# Shaping a minibinder for a plasmid stabilization protein

How can a small helical protein cover a surface that mixes greasy side chains with charged ones? Hydrocarbon is best hidden from water, but a charge buried alongside it needs a partner. The plasmid stabilization protein from Flavobacteriales poses this problem across a site built from helices and a short stretch of strand.

Target sequence: MKVIYSKNALITLHEIIEFLEYRWTEKEIQNLNNDLEKLIESLRDKIISYPKIDSKANLRFAFIGKKQIKVFFETHNDSVEILLFWANKKDPKHLKFLLNLK

Starting binder, 75 residues: SPAAKLRKFLAIMRDIKASIEVVKRELAEQGGSAQNLEDIRILEKFFRTLNRLERLYERIVRKMEREEARQQQNQ

Predicted complex (target, then binder):
């Protein structure tokens, strides 16, 4: 299974990493990195089939960073596209705008 | 092993870097709108950040690998 990063995913991940570096917390960057690695491996293994939950939605999310960050992704037959890294407390209207692609 | 897990994360960082280059090319092909140029600049900054982090974690993983190899030989 191929993992694809959208432009918005790349930009929002950069913002998160930049924020963590500003705080000068290498342990938090390492923890984020470990959580991301586990998520990517889980997505690549695709041992669990993803049942259709909603007629409109292949959209799902996972928490990383002690539930501080939602990772939104879409599943497809041969790939997973990571759409956005979203820190909690951000404006929900902006979130809906960025996910308008669903 | 801890070193192997960190090597897998380094591979993810390289995949992200490759994705940055693809997205930059796509934005450049769409033309030079102000938003596209700003997005390219942001992605270039992220690429530099990932390069710096990759160098840091490569040093860490090489140290881990040396320690793992020593433990395998000390029997």
């Amino acid at each position: 299974m191929k993992v694809i990063y959208s432009k918005n995913a790349l930009i929002t991940l950069h913002e998160i990493i930049e924020f963590l570096e500003y705080r000068w917390t290498e342990k938090e960057i390492q923890n984020l990195n470990n959580d991301l690695e586990k998520l990517i491996e889980s997505l690549r293994d695709k041992i669990i089939s993803y049942p259709k939950i909603d007629s409109k939605a292949n959209l799902r999310f996972a928490f990383i960073g002690k539930k501080q960050i939602k990772v939104f992704f879409e599943t497809h037959n041969d790939s997973v596209e990571i759409l956005l890294f979203w820190a909690n407390k951000k404006d929900p209207k902006h979130l809906k705008f960025l996910l308008n692609l669903k | 092993s801890p070193a192997a897990k960190l090597r897998k994360f380094l591979a993810i960082m390289r995949d992200i870097k490759a994705s940055i280059e693809v997205v930059k090319r796509e934005l450049a092909e769409q033309g030079g709108s102000a938003q596209n140029l700003e997005d390219i600049r942001i992605l270039e900054k992220f690429f530099r950040t990932l390069n710096r982090l990759e160098r840091l974690y490569e040093r860490i993983v090489r140290k881990m690998e040396r320690e793992e190899a020593r433990q395998q030989q000390n029997q």

Every structure and outcome here is a computed prediction, and no binding was measured. Each variant is made from the best design so far, the incumbent, and compared with it. Mutations are always in the binder, which meets the target with two helices.

## The second helix and its neighbours

Binder Thr49 only grazes the target's His14, Ile17 and Glu21. How does Thr49Ile affect the predicted favourability of binding?

It is essentially unaffected, so the starting design remains the incumbent. Ile49 rests against target Glu18 and binder Ile42 reaches target His14, while binder Lys45 loses its packing on His14 and binder Tyr57 its hydrogen bond to target Asn33. The gains and losses may simply cancel.

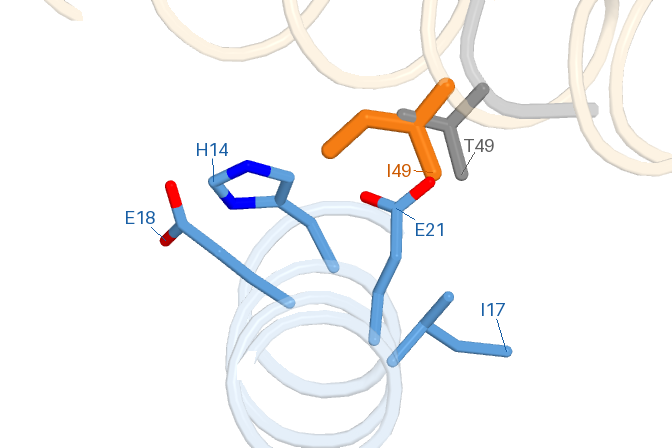
Thr49Ile beside target His14, Ile17, Glu18 and Glu21, with the old side chain gray, the new one orange and the target's residues blue. Dashes in these pictures mark polar contacts in a single prediction; the text counts only contacts that most of the models share.

Binder Lys5 has no lasting contact, while Lys45 lies against target His14 and forms a salt bridge with target Glu18. Is Lys5Asn with Lys45His predicted to be enhancing, neutral or detrimental?

Neutral, and neither is kept. Asn5 finds no partner, and the binder's Tyr57 hydrogen bond is lost. His45 packs on target His14 and hydrogen bonds to both it and Glu18, which suggests that hydrogen bonds can stand in for the salt bridge.

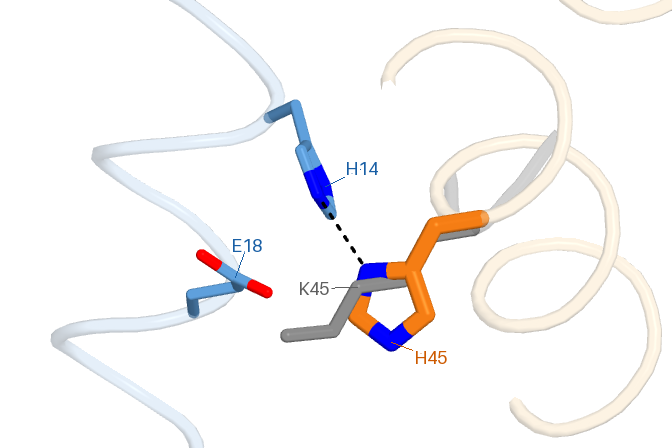
Lys45His beside target His14 and Glu18.

Binder Phe9 packs against target Asn33, and Phe46 covers the target's Leu10, Leu13, His14 and Ile17. Would you expect Phe9Leu with Phe46Lys to loosen the binder's hold?

Yes, the predicted hold loosens greatly, and the model cannot place the binder reliably. Putting a charge on that largely hydrophobic patch is a likely cause, though this variant cannot separate the two mutations.

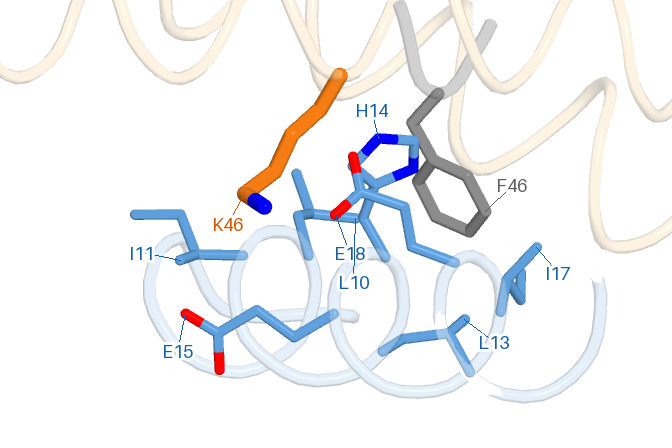
Phe46Lys among target Leu10, Leu13, His14 and Ile17.

Binder Ile12 sits against target Glu37 and Ile40. True or false: with Ile12Tyr, the binder is predicted to bind less well than the incumbent.

True. Tyr12 hydrogen bonds to target Tyr5 and packs on target Leu36, abandoning both former partners. Binder Lys8 gains a salt bridge to target Glu37, and the Tyr57 hydrogen bond goes. The long ring probably fits this spot less well than a compact, branched side chain.

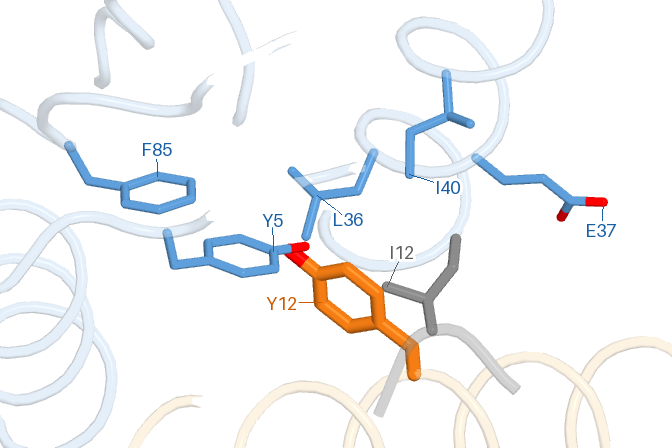
Ile12Tyr near target Tyr5, Leu36, Glu37 and Ile40.

Return to binder Thr49, lightly touching target His14, Ile17 and Glu21. What does Thr49Tyr do to the computed favourability of binding?

It changes little, and threonine stays. Tyr49 packs on target Ile17 and Glu21 and hydrogen bonds to the latter, while binder Lys8 pairs with target Glu37. Binder Arg52, however, loses its salt bridge to Glu21, so tyrosine may merely replace one partner of that carboxylate with another.

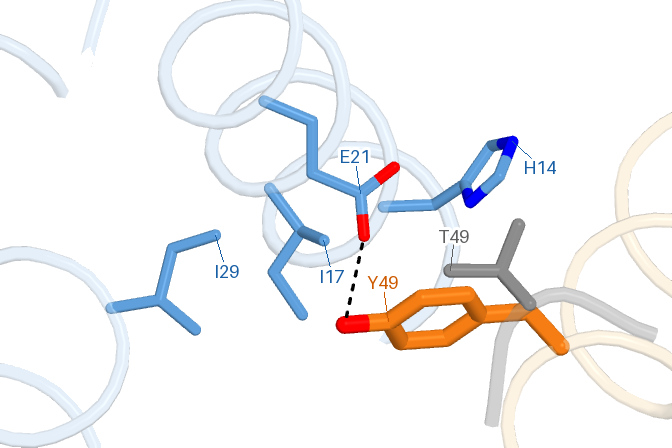
Thr49Tyr beside target His14, Ile17 and Glu21.

## Around the target's Tyr5 and Leu10

Binder Ser19 nestles against target Tyr5 and Leu10, and Phe46 spans the patch from Leu10 to Ile17. How would you classify the predicted effect of Ser19Arg with Phe46Lys on affinity?

Strongly detrimental. No dependable complex emerges. Both variants containing Phe46Lys fare this way, which casts suspicion on the lysine, although a bulky, charged Arg19 could do its own harm.

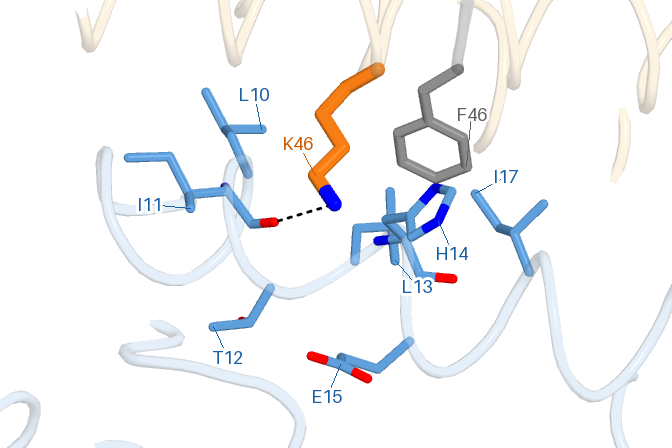
Phe46Lys facing target Leu10, Leu13, His14 and Ile17.

Binder Asp15 forms a salt bridge with target Arg44. Should Asp15Asn loosen the modelled hold?

No, the predicted hold is about the same, and the incumbent stands. Asn15 trades the salt bridge for a hydrogen bond to the backbone of target Val3. Binder Lys8 again pairs with target Glu37, and the Tyr57 hydrogen bond drops out. The charge seems dispensable when another polar contact replaces it.

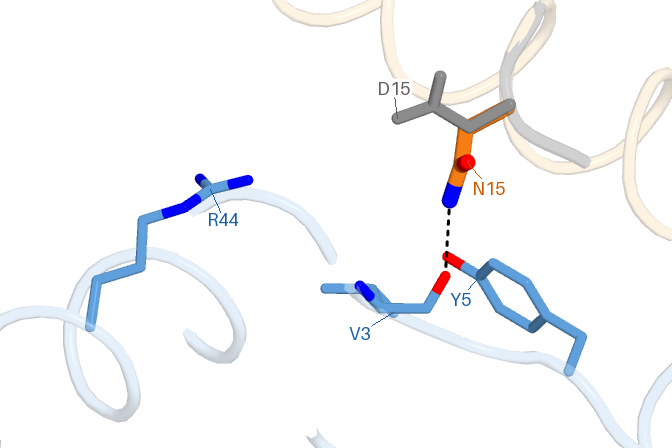
Asp15Asn near target Val3, Tyr5 and Arg44.

Binder Leu43 packs on target Leu10, while Leu53 only brushes target Ile17 and Glu21. True or false: Leu43Lys with Leu53Met weakens predicted binding.

True, and the binder's placement becomes uncertain. Lysine would bring a charge to target Leu10, close to the target's own Lys7. That is a plausible cause, but the methionine's share is unknown.

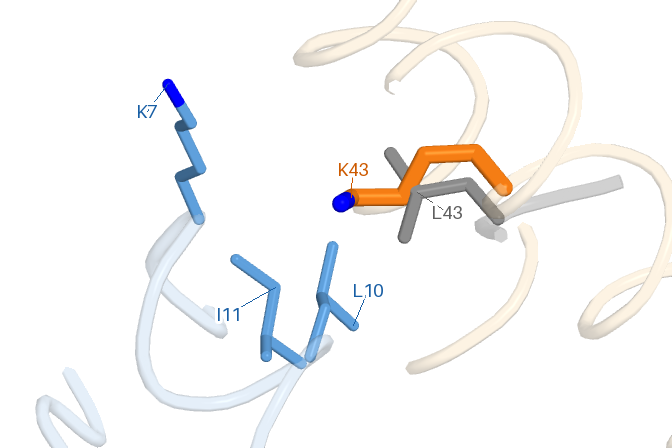
Leu43Lys beside target Lys7, Leu10 and Ile11.

Binder Ser19 touches target Tyr5 and Leu10, and Ile20 also leans on Leu10. How does the predicted favourability of binding respond to Ser19Leu with Ile20Phe?

It falls steeply, leaving no trustworthy pose. Enlarging two neighbours at once may overcrowd the space around target Leu10, though neither can be blamed individually.

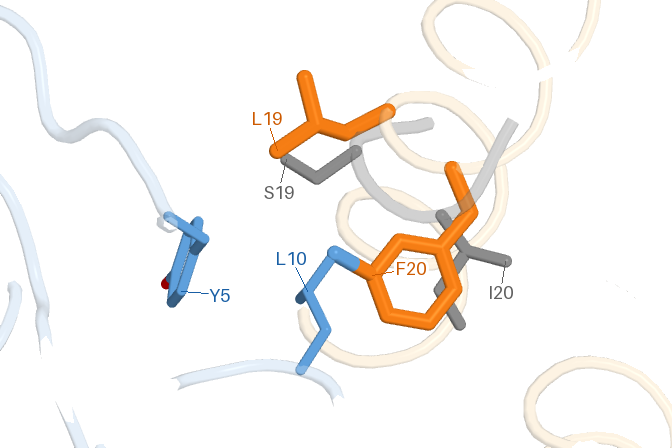
Ser19Leu and Ile20Phe beside target Tyr5 and Leu10.

Binder Ile16 rests on target Tyr5, and Leu56 skims target Glu26. Is Ile16Val with Leu56Met expected to enhance affinity, harm it or leave it alone?

The prediction is neutral, and the pair is set aside. Val16 keeps target Tyr5 and adds Leu13, while Met56 settles against target Glu26. Valine preserves the branched, hydrophobic character of position 16, which is probably why it is tolerated.

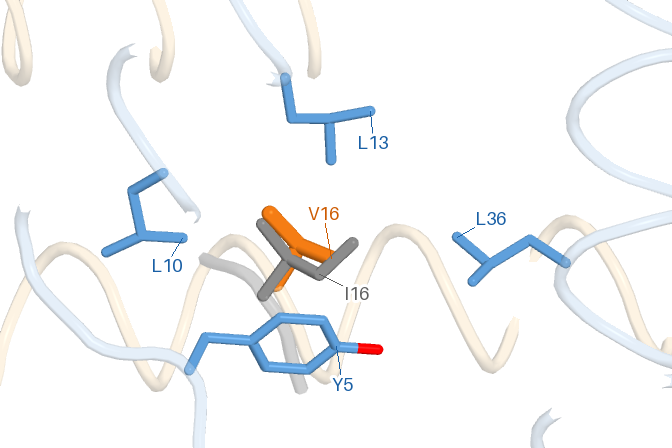
Ile16Val among target Tyr5, Leu10, Leu13 and Leu36.

Binder Leu27 lies along target Lys7, and Ile60 just reaches target Gln30. Would you expect Leu27Ala with Ile60Val to loosen the hold?

No, the modelled hold hardly changes, and the incumbent stays. Neither shortened side chain keeps a steady contact, so these peripheral positions appear to contribute little.

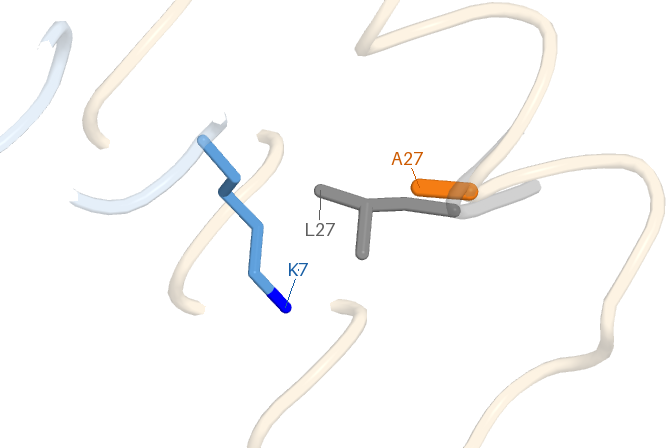
Leu27Ala beside target Lys7.

Binder Ile16 packs on target Tyr5, while Lys45 engages target His14 and Glu18. True or false: with Ile16Lys and Lys45Val, predicted binding falls short of the incumbent's.

True, by a wide margin, and no pose is convincing. Lys16 would carry a charge into hydrophobic surroundings, and Val45 cannot offer a polar group to target Glu18. Either or both could be responsible.

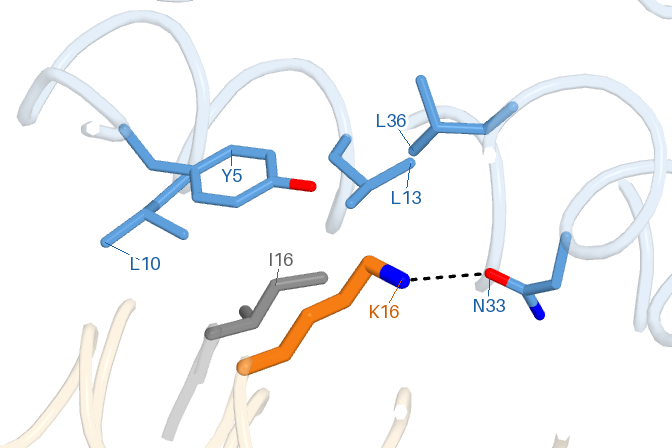
Ile16Lys among target Tyr5, Leu10, Leu13 and Leu36.

## The flanks of the interface

Binder Lys5 makes no steady contact, and Lys45 still meets target His14 and Glu18. How do Lys5Arg and Lys45Gln together affect the computed favourability of binding?

It goes up, and this variant becomes the incumbent. Arg5 grazes target Asn34 and Glu37, while Gln45 packs on target His14 and hydrogen bonds to Glu18. Binder Phe9 also gains packing on target Leu36. The first helix may sit more snugly, but the credit belongs to the pair.

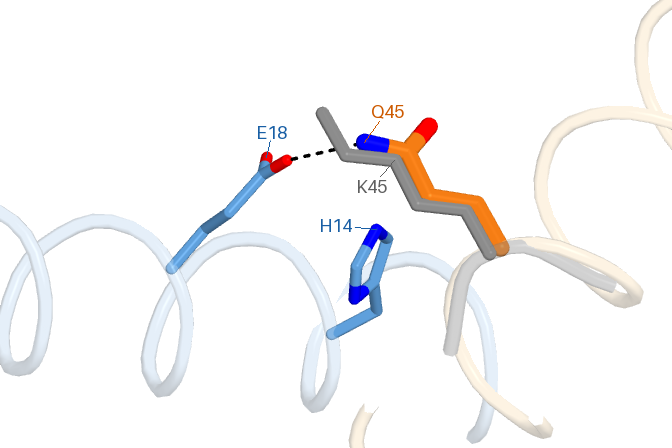
Lys45Gln beside target His14 and Glu18.

Binder Phe9 now covers target Asn33 and Leu36, while Thr49 still skims target His14, Ile17 and Glu21. Classify the predicted effect of Phe9Leu with Thr49Val: enhancing, neutral or detrimental?

Detrimental. Leu9 keeps target Asn33 but loses Leu36, and Val49 makes the same faint contacts as threonine. Since position 49 tolerated isoleucine and tyrosine, losing the ring's reach at position 9 is the likelier explanation.

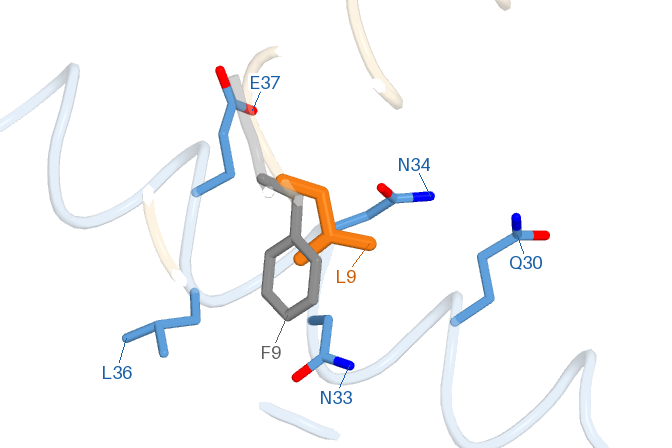
Phe9Leu near target Asn33, Leu36 and Glu37.

Binder Arg5 lightly touches target Asn34 and Glu37, and Leu27 packs on target Lys7. Is Arg5Glu with Leu27Phe likely to loosen the hold?

Yes, the predicted hold is much looser. Glu5 has no steady partner, while Phe27 retains target Lys7. Binder Ile12 takes over target Leu36 from Phe9, and binder Asp15 loses its salt bridge to target Arg44. Repulsion between Glu5 and target Glu37 might shift the helix, though the larger Phe27 could also contribute.

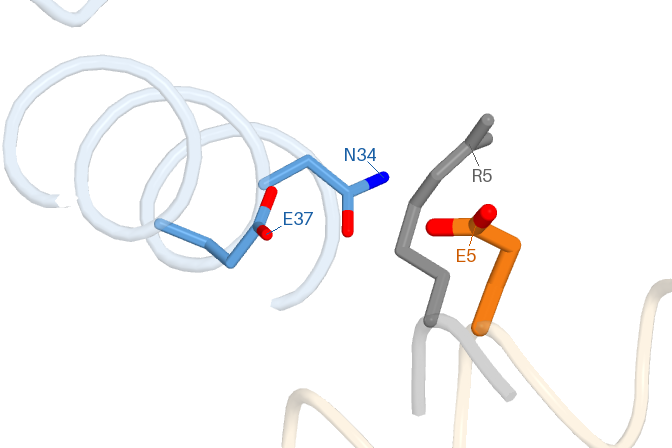
Arg5Glu near target Asn34 and Glu37.

In the incumbent, binder Asp15 pairs with target Arg44. True or false: Asp15Leu leaves the binder with weaker predicted binding.

True. Leu15 finds no lasting contact, binder Phe9 slips off target Leu36, and binder Ile12 leaves target Ile40. Given that asparagine was tolerated, this position seems to want a polar group in this pose.

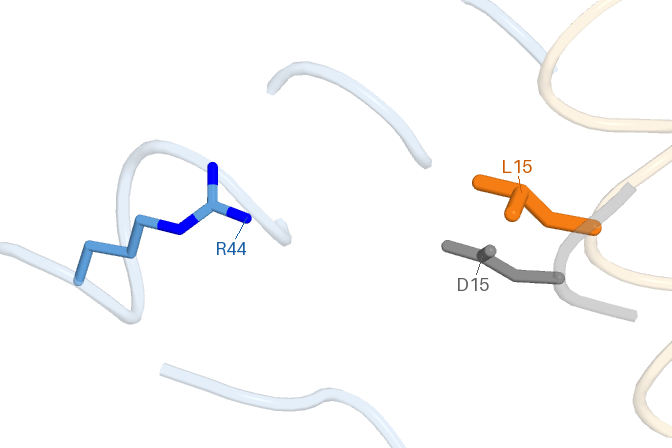
Asp15Leu beside target Arg44.

## The target's strand and acidic edge

Binder Ser19 packs on target Tyr5 and Leu10, while Leu56 now has no steady contact. What happens to the predicted favourability of binding with Ser19Gln and Leu56Glu?

It rises, and both mutations join the incumbent. Gln19 hydrogen bonds to the backbone of target Val3 and Tyr5 and packs on Ile4 and Tyr5. An amide can both donate and accept hydrogen bonds, which suits an exposed strand edge. Glu56 has no steady partner, so glutamine is the likelier source of the gain, although it is not tested alone.

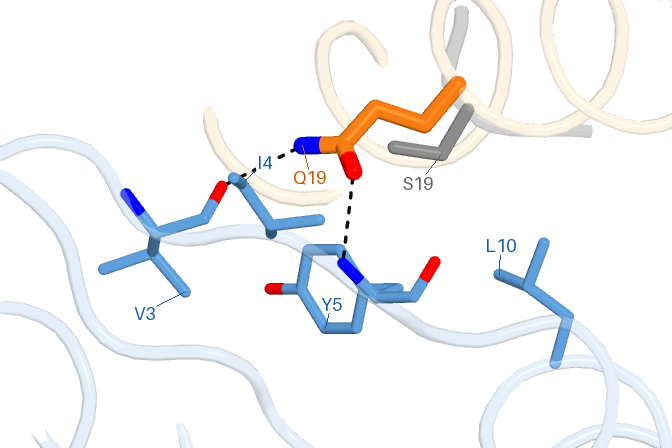
Ser19Gln beside target Val3, Ile4, Tyr5 and Leu10.

Binder Phe9 rests on target Asn33 and Leu36, and Asp15 pairs with target Arg44. Is Phe9Tyr with Asp15Leu enhancing, neutral or detrimental for modelled affinity?

Neutral, and the incumbent is retained. The binder adopts a different pose, with Tyr9 packing on and hydrogen bonding to target Glu21, and Leu15 against target Ile17. Because this is another interface, it does not show that leucine suits the original one.

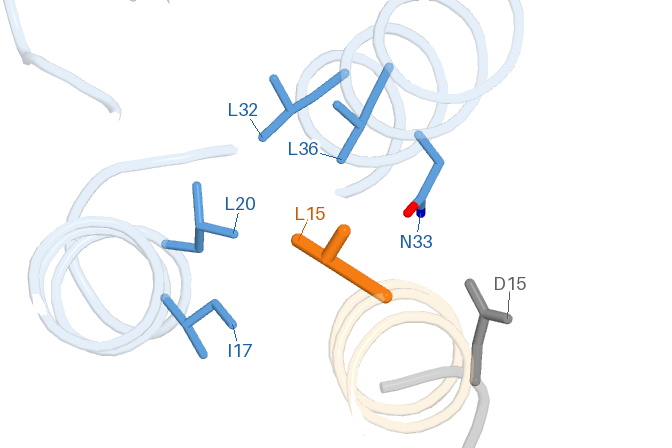
Asp15Leu near target Ile17, Leu20, Leu32, Asn33 and Leu36, with the old binder laid onto the new pose.

Binder Leu53 makes only glancing contact with target Ile17 and Glu21. Would you expect Leu53Lys to loosen the hold?

No, the predicted hold tightens greatly, and this variant becomes the incumbent. Lys53 forms a salt bridge with target Glu21. A barely used hydrophobic side chain gives way to a complementary charge, probably at a spot open enough for it to stay partly hydrated. Here the gain belongs to a single mutation.

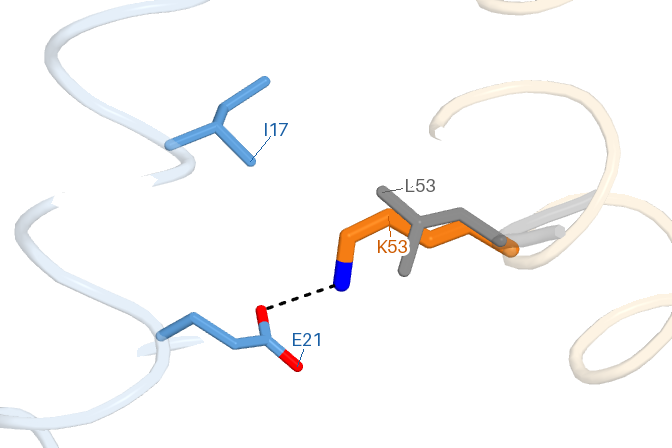
Leu53Lys beside target Ile17 and Glu21.

## What this target wants

The best design carries Lys5Arg, Ser19Gln, Lys45Gln, Leu53Lys and Leu56Glu. It is predicted to bind far better than the starting design, with a confidently modelled interface.

Final binder: SPAARLRKFLAIMRDIKAQIEVVKRELAEQGGSAQNLEDIRILEQFFRTLNRKEREYERIVRKMEREEARQQQNQ

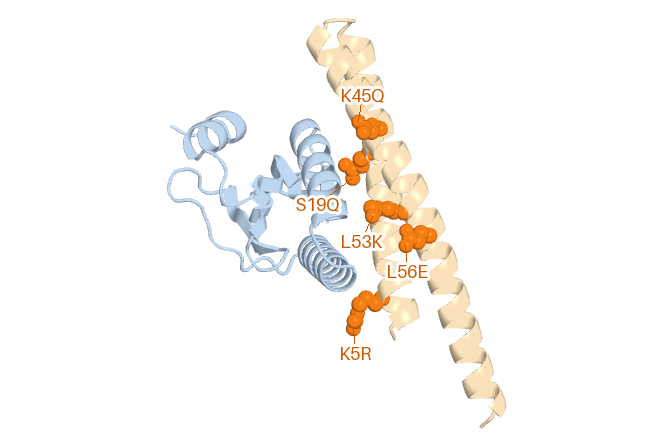
The final complex, with the target pale blue, the binder pale orange and the side chains that differ from the start as orange spheres.

The predictions favor a hydrophobic centre. Binder Phe46 covers target Leu10, Leu13, His14 and Ile17, while binder Ile20, Val23 and Leu43 gather around Leu10. Binder position 16 suits a branched hydrophobic residue against target Tyr5. Binder Phe9 and Ile12 extend the packing to target Leu36 and Ile40, respectively.

Around that centre, they favor well-matched polar groups, most clearly binder Lys53 opposite target Glu21. With less certain individual credit, they favor binder Gln19 against the target's strand, Gln45 beside target His14 and Arg5 near target Glu37. Binder position 15 does best with aspartate or asparagine, although its salt bridge is absent from the final model. Binder positions 49, 56 and 60 appear permissive.

The predictions argue against tyrosine at binder position 12 and, in this pose, leucine at 15. On the evidence of paired mutations, they also discourage lysine at 16, 43 or 46, leucine at 9, added bulk at 19 and 20 together, and glutamate at 5 combined with phenylalanine at 27.